A tryptophan sits on a loop near the N-terminus of a GNAT family acetyltransferase from Roseburia inulinivorans, offering a binder the largest ring system of any amino acid. That enzyme is our target, and the starting design is a helical minibinder of 74 residues. The structures here, and every effect on binding, come from a prediction model and not from a lab experiment.

Target sequence: MYERHFNIPWTILETKRCIVRELELSDMDDLFSMYAEPGMTDYMEGLYEYEEELEYQKAYIENMYRFYGYGMWLVFEKKTGTLIGRAGVEHREELNGDMELGYAIRTSFQHQGYAYEVCQAIMQYAGEELQVHLLHCLIQKENTLSEKLAIKLGFSYCGDREIDGILMSDYQIEW

Starting binder: NEDLELIKREIRRRAEESGMSVEDYIIEAARQGTPAIRSSYEELVEEEGLELDLVEFRRLYRQAAEELLEEAAS

The predicted pose of the binder on its target:
């Protein structure tokens, strides 16, 4: 006997080609499939094992989406319904509570303008709906794809930070 | 919370006017996302003099929706 699930994922925004919405627990298989694609974890941490990741995502839905009203969301291609990435905004303790823009597009969907399209819309949402007017992008030094995207989005290099033993470029935009 | 109860009443009213159960109305509002929340915000500011800012309203709207879904499941 299953209890009814009350975790209804909310759509955050829509772009020309994408829907950006909250993760729901039924997305776990697609999430694992996306992270298994070669290259996806080159510059970000992978997922925990399934059971631990499930508990992590339950806590994330409650403690980030519901409590703060933002987080890392899932990006779907409208035409196919395919999960193609993650993107969103989070506050970071390492930034004294300032907001970070995060993004990762499925390797097979890269170089098609999806990251730019989605991140530009997220920045507009952050300003209009969340009253956020300063964002960081923390980018590993070798991650030239993300660096080029941040520059294209209008971020400026503002120095380096070490986060959990990893040297990061701190790109910022204020508007 | 007086604002939370006001939002719950608005959700119930919109569901009734639309001929939907409260549960079905909330599911559709979640699918629409930001436009649905903003529509309710603007109406409550205009009609009821709601004084929350949009950020606070969005959190309370989500809370109201979740509480109404829990009530429907009981």
């Amino acid at each position: 006997m299953y209890e009814r699930h009350f975790n209804i994922p909310w759509t955050i925004l829509e772009t020309k080609r994408c829907i950006v919405r909250e993760l729901e627990l039924s997305d776990m298989d697609d999430l694992f499939s996306m992270y298994a694609e070669p290259g996806m974890t080159d510059y970000m941490e992978g997922l925990y094992e399934y059971e631990e990741e499930l508990e992590y995502q339950k806590a994330y839905i409650e403690n980030m989406y519901r409590f703060y009203g933002y987080g890392m969301w899932l990006v779907f291609e409208k035409k196919t319904g395919t999960l193609i990435g993650r993107a969103g905004v989070e506050h970071r303790e390492e930034l004294n509570g300032d907001m970070e823009l995060g993004y990762a597009i499925r390797t097979s969907f890269q170089h098609q303008g999806y990251a730019y399209e989605v991140c530009q819309a997220i920045m507009q949402y952050a300003g209009e709906e969340l009253q956020v007017h300063l964002l960081h992008c923390l980018i590993q030094k070798e991650n030239t794809l993300s660096e080029k995207l941040a520059i294209k989005l209008g971020f400026s290099y503002c120095g380096d930070r070490e986060i959990d033993g990893i040297l990061m470029s701190d790109y910022q935009i204020e508007w | 919370n007086e604002d939370l109860e006001l939002i719950k009443r608005e959700i119930r009213r919109r569901a009734e006017e639309s001929g939907m159960s409260v549960e079905d109305y909330i599911i559709e509002a979640a699918r629409q996302g930001t436009p649905a929340i903003r529509s309710s915000y603007e109406e409550l500011v205009e009609e009821e003099g709601l004084e929350l800012d949009l950020v606070e309203f969005r959190r309370l709207y989500r809370q109201a929706a979740e509480e109404l879904l829990e009530e429907a499941a009981s």

The tryptophan is the target's W10, and at the outset the binder's A30, I37, Y61 and R62 surround it. Next door, the binder makes hydrogen bonds with the target's T11 and I12. To one side, binder R38 and R58 form salt bridges with target E129, and to the other, the end of the binder's fourth helix lies against target F6, I8 and R66. Each variant is built on the best design so far, the incumbent, and compared with it. Swaps always refer to binder residues.

The first variant, A65W/L69V, underperforms the starting design in silico. Both positions are on helix 4. The new tryptophan leans on target W10, which the alanine only grazed, but binder A30 loses its own contact with that ring. The shorter valine keeps target F6 and lets go of I8. Crowding at W10 or lost reach toward I8 could each outweigh the few contacts gained elsewhere, and neither swap is kept.

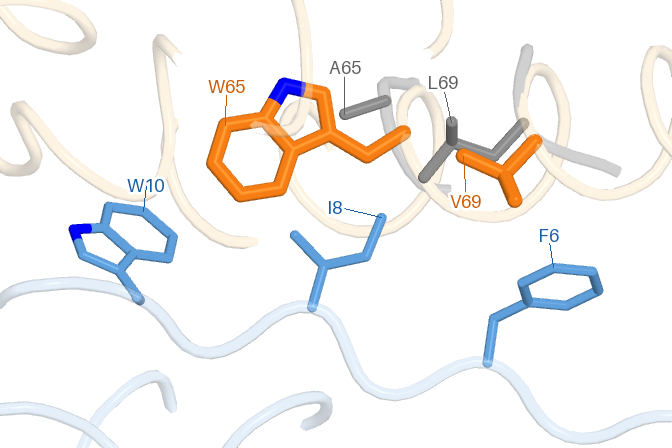
A65W and L69V beside target F6, I8 and W10, with old side chains in gray, new ones in orange and target residues in blue. Dashes in these pictures mark polar contacts in a single prediction; the description keeps to bonds found in a majority of the models.

With I27M/E66R, the modelled interaction gets much stronger. On helix 2, I27 hardly reached target I8, whereas the longer, flexible methionine settles against target P9. Binder A30 adds a hydrogen bond to T11, and A65 now rests on W10. The surprise is E66R, which gives up a salt bridge with the target's own R66 and puts two positive charges side by side, still in contact. Arginines can stack despite their charge, but the methionine could also be paying for an unfavorable neighbor. Both swaps enter the new incumbent.

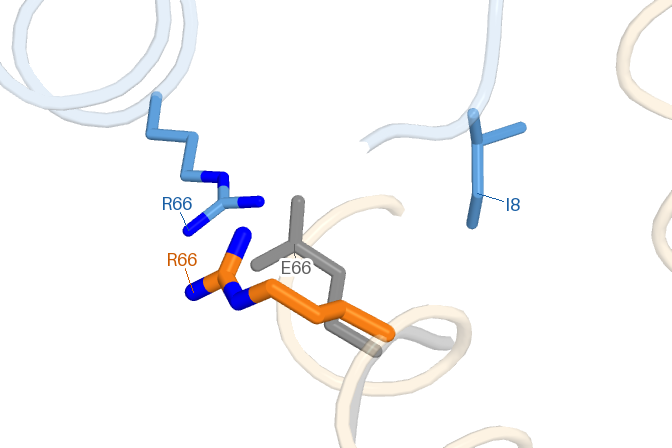
E66R with target I8 and R66.

A30V/L54Y is far less likely to bind, by the model. On paper it looks richer: valine keeps the alanine's hydrogen bonds and adds contact with target I8, while the tyrosine on helix 4 hydrogen bonds to target E129, which leucine only brushed. Yet binder M27 comes off P9 and A65 comes off W10. Position 30 lies right against the target's backbone, so a branched side chain may pry the surfaces apart, though the tyrosine could share the blame.

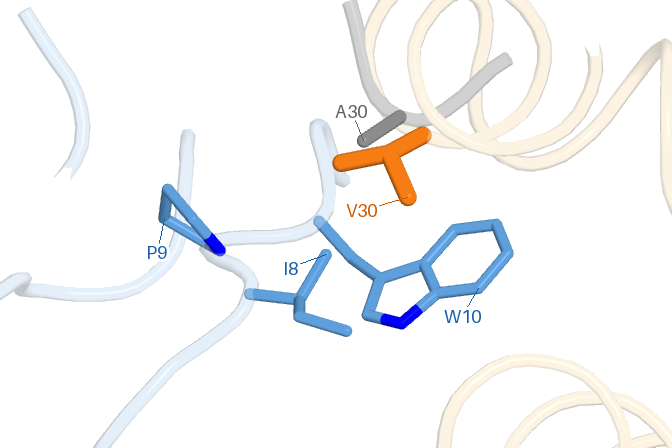
A30V with target I8, P9 and W10.

L69Q, on its own, weakens the modelled interaction sharply. Glutamine touches target I8 just as leucine did, and binder I26 even gains a contact there. The likely difference is chemical, since an isoleucine side chain offers a polar amide no hydrogen bonds to replace those it had with water. Leucine stays.

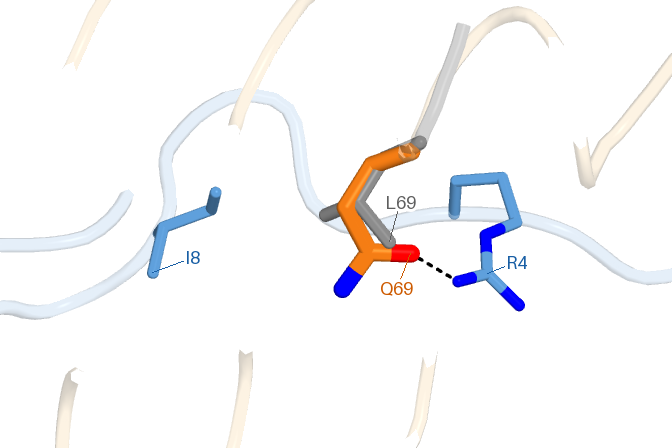
L69Q with target R4 and I8.

Next comes M27L, which underperforms in silico. Methionine lay against target P9, but leucine finds no lasting contact with the target. Both are hydrophobic, so the inference concerns shape: an unbranched chain reaches a surface that leucine, like the original isoleucine, misses.

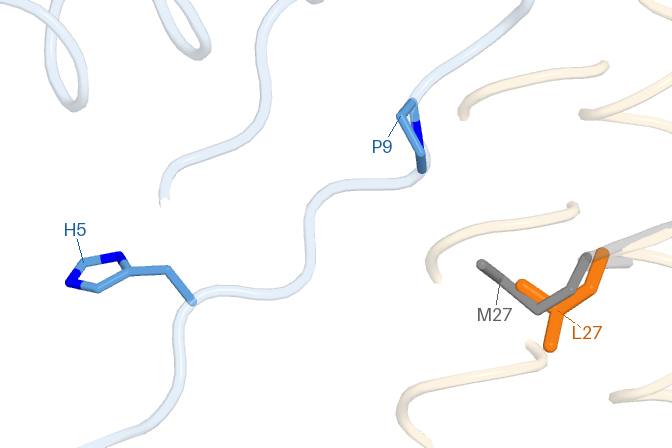
M27L with target H5 and P9.

For A30D/T34A, predicted binding falls steeply, and the model can no longer place the binder with confidence. A30 sat against target W10 and bonded to T11. T34, on helix 3, bonded to the backbone of T11 and I12 and touched Y125 and E129. Aspartate would push a charge into a tight spot, and alanine removes threonine's hydroxyl. Either might be enough to unseat the binder.

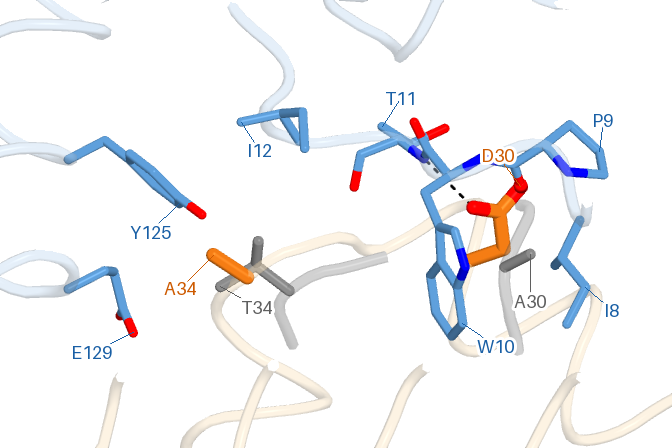
A30D and T34A with the target's I8 to I12 stretch, Y125 and E129.

G33Y/R38K also underperforms by a wide margin in silico, with no reliable bound arrangement. G33 occupies the loop between helices 2 and 3, just skimming target T11, and a tyrosine may be too large or too restrictive for that turn. R38 made a salt bridge with target E129. Lysine keeps the charge but has less reach and lacks arginine's broad hydrogen-bonding head. The two effects cannot be separated here.

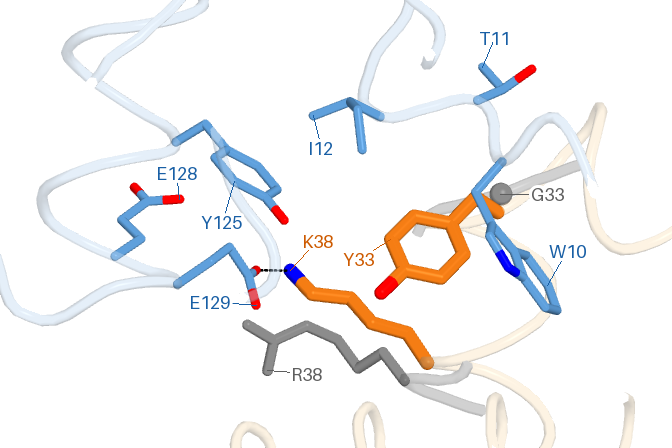
G33Y and R38K with target W10, T11, I12, Y125, E128 and E129.

The model rates R38Y/L69N much less likely to bind, and again it cannot settle on a placement. Tyrosine removes the positive charge that R38 offered target E129, and asparagine replaces the leucine lying on target I8 with a short polar group. The second change echoes L69Q, so the loss need not come from position 38 alone.

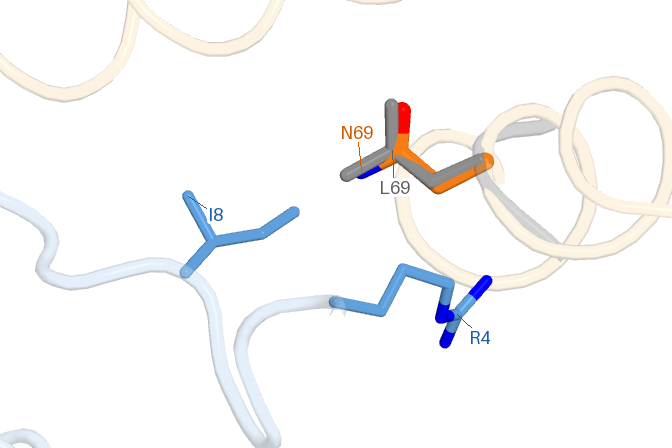
L69N with target R4 and I8, the variant laid onto the earlier design's pose.

A29K outperforms the incumbent in silico. This helix 2 position only grazes target W10, as either alanine or lysine, so the contacts don't explain the gain. A more water-friendly helix surface or a better charge balance is possible, but neither is demonstrated. The lysine is carried forward.

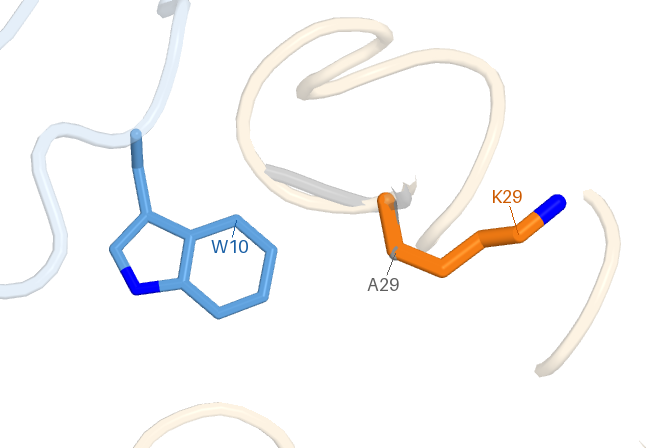
A29K with target W10.

A30P makes the modelled interaction far weaker, leaving the binder's position uncertain. Alanine fitted against target W10 while its backbone bonded to T11. Proline adds a ring in that narrow space and lacks the backbone NH that holds a helix together, so it probably distorts the very segment that meets the target.

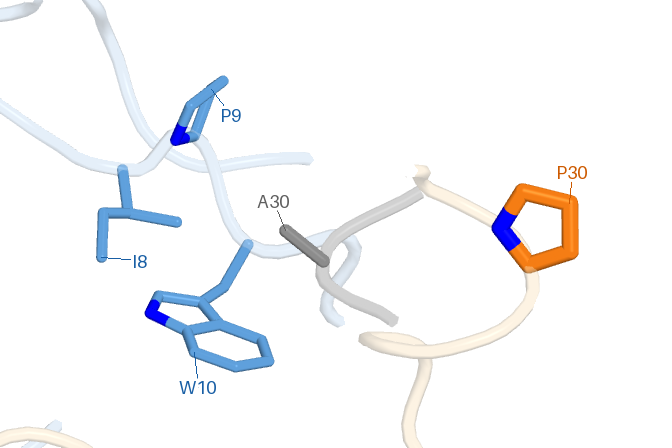
A30P with target I8, P9 and W10, the variant laid onto the earlier design's pose.

Four swaps arrive together in E10N/Y41H/L54I/A73Y, and the variant is more likely to bind, by the model. Binder positions 10 and 41, on helices 1 and 3, stay clear of the target before and after. Where L54 brushed target E129, isoleucine also brushes E128 and Q131. Near the binder's tail, Y73 comes just within reach of target R4 and H5, which alanine did not. The clearest change is indirect: binder R38 presses against E129 and gains a hydrogen bond to the backbone of E128. No single swap can claim the credit, and all four join the incumbent.

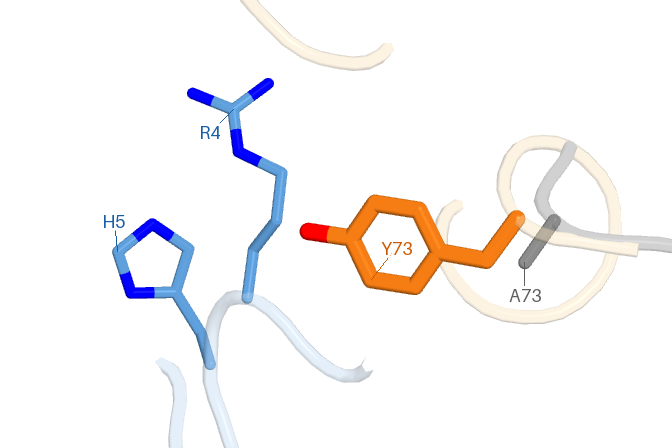
A73Y with target R4 and H5.

Q32M/R66I weakens the modelled interaction. At the end of helix 2, methionine loses glutamine's faint contact with target T11. Isoleucine at 66 removes the like-charge pairing, still touches target R66 and adds I8, which sounds helpful. However, binder M27 slips off P9, as it did in other variants that underperform. Whichever swap is responsible, relieving the apparent repulsion is not enough to help this pair.

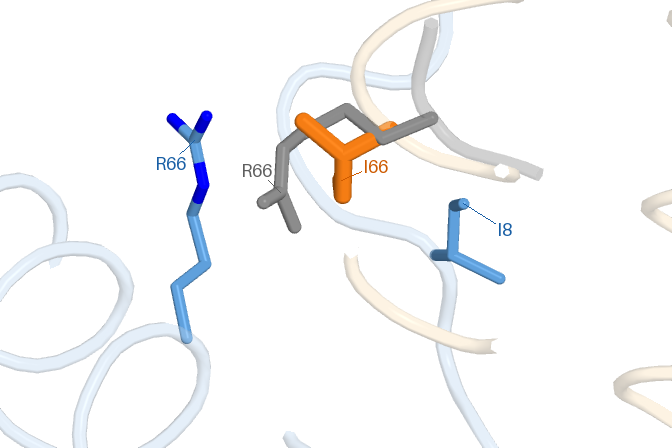
R66I with target I8 and R66.

Y61F removes a single hydroxyl, and the variant underperforms badly in silico. The ring on helix 4 still lies against target W10, but contacts fade elsewhere: binder M27 leaves H5, T34 loses its backbone bond with T11, and R38 no longer rests against E129. The tyrosine showed no hydrogen bond to the target, so its hydroxyl may help hold the binder's own helices in position.

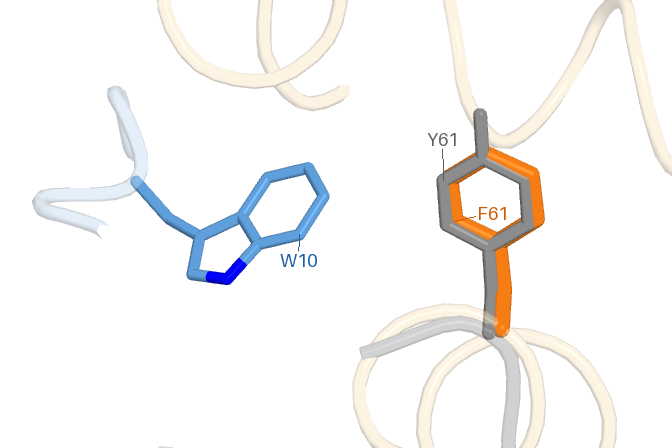
Y61F with target W10.

With A30L, the binder becomes far less likely to bind, by the model, which finds no trustworthy way to dock it. Leucine is hydrophobic and comfortable in a helix, so size is the natural suspect. Every replacement tried here is larger than alanine, which suggests that the backbone can reach target T11 properly only when the side chain beside W10 is tiny.

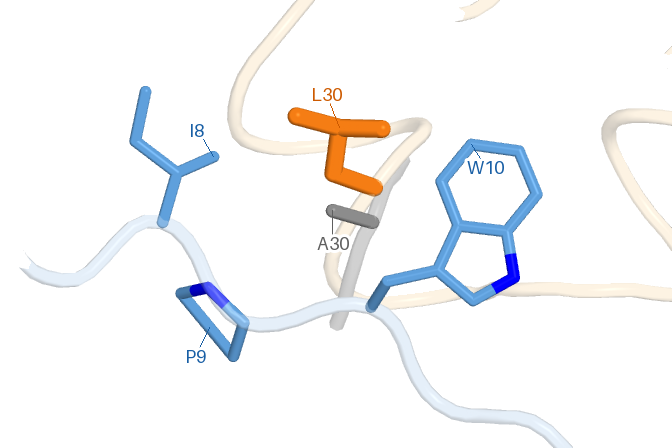
A30L with target I8, P9 and W10.

I37N/R62Q brings a large drop in predicted binding, and the placement again becomes unreliable. Both original residues lay against target W10, I37 from helix 3 and R62 from helix 4, and the arginine also formed a salt bridge with target E22. The swaps presumably strip nonpolar cover from the ring while removing that charge pair, in unknown proportions.

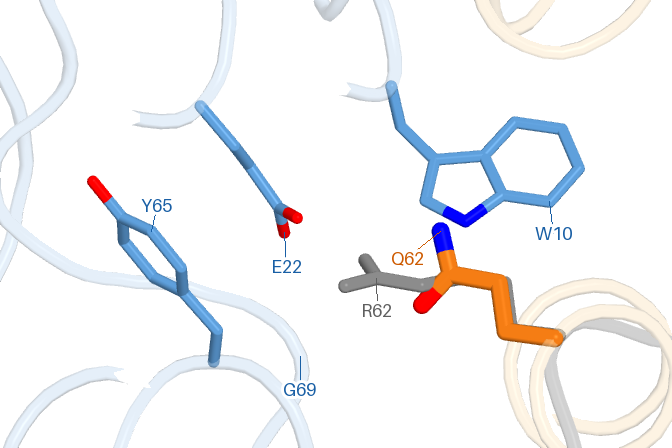
R62Q with target W10, E22, Y65 and G69, the variant laid onto the earlier design's pose.

Under R62S, the modelled interaction gets much weaker. Serine still touches target W10 and even hydrogen bonds to it, but the salt bridge with E22 is gone, and binder R58 loses its backbone hydrogen bond and close fit with target E129. Arginine seems to do two jobs, covering the ring with its long side chain while its charge reaches E22. Neither serine nor glutamine can do both.

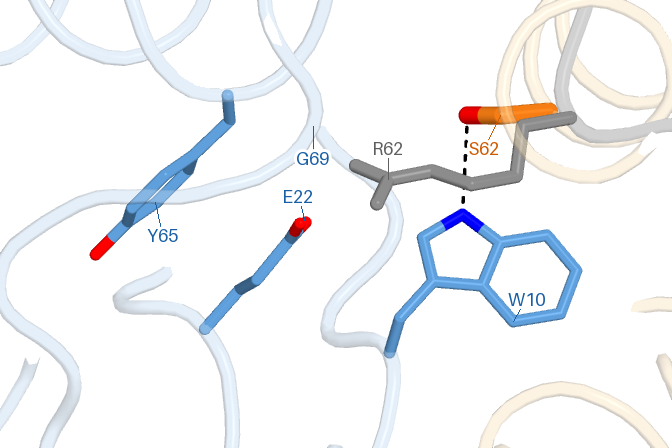
R62S with target W10, E22, Y65 and G69.

The best design overall is therefore the incumbent carrying E10N/I27M/A29K/Y41H/L54I/E66R/A73Y. It far outperforms the starting design in silico, and the model is confident about its interface.

Final binder: NEDLELIKRNIRRRAEESGMSVEDYIMEKARQGTPAIRSSHEELVEEEGLELDIVEFRRLYRQAARELLEEAYS

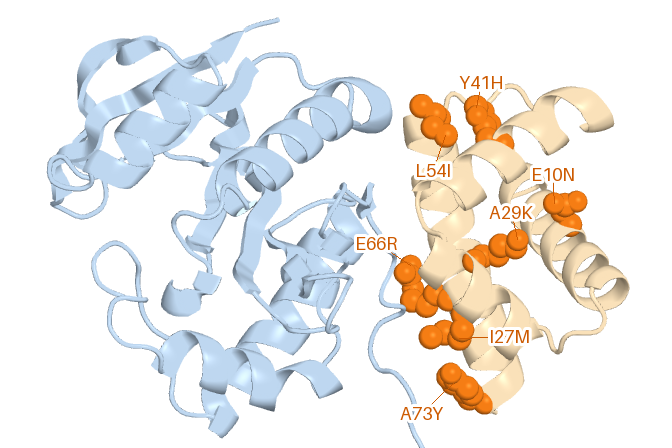
The whole final complex, with the target in pale blue, the binder in pale orange and side chains that differ from the start as orange spheres.

The predictions favor a binder that encloses target W10 without crowding it. That means a small alanine at binder position 30, a tyrosine with its hydroxyl at 61, and an arginine at 62 that also reaches target E22. I37 and A65 complete the enclosure, and G33 and T34 lie beside the hydrogen bonds to target T11 and I12, though these four were only changed in combination with other swaps.

On the flanks, the model prefers a flexible methionine at binder position 27 for target H5 and P9, and a hydrophobic leucine at 69 for target I8. The best design keeps arginines at 38 and 58 facing target E129. Lysine at 29 is favored for unclear reasons, and arginine at 66 is at least tolerated beside the target's R66. The things to avoid, by these predictions, are bulk, charge or proline at 30, polar amides at 69, phenylalanine at 61, a short neutral residue at 62, and any new contact bought by disturbing the fit around the target's P9, W10 and T11.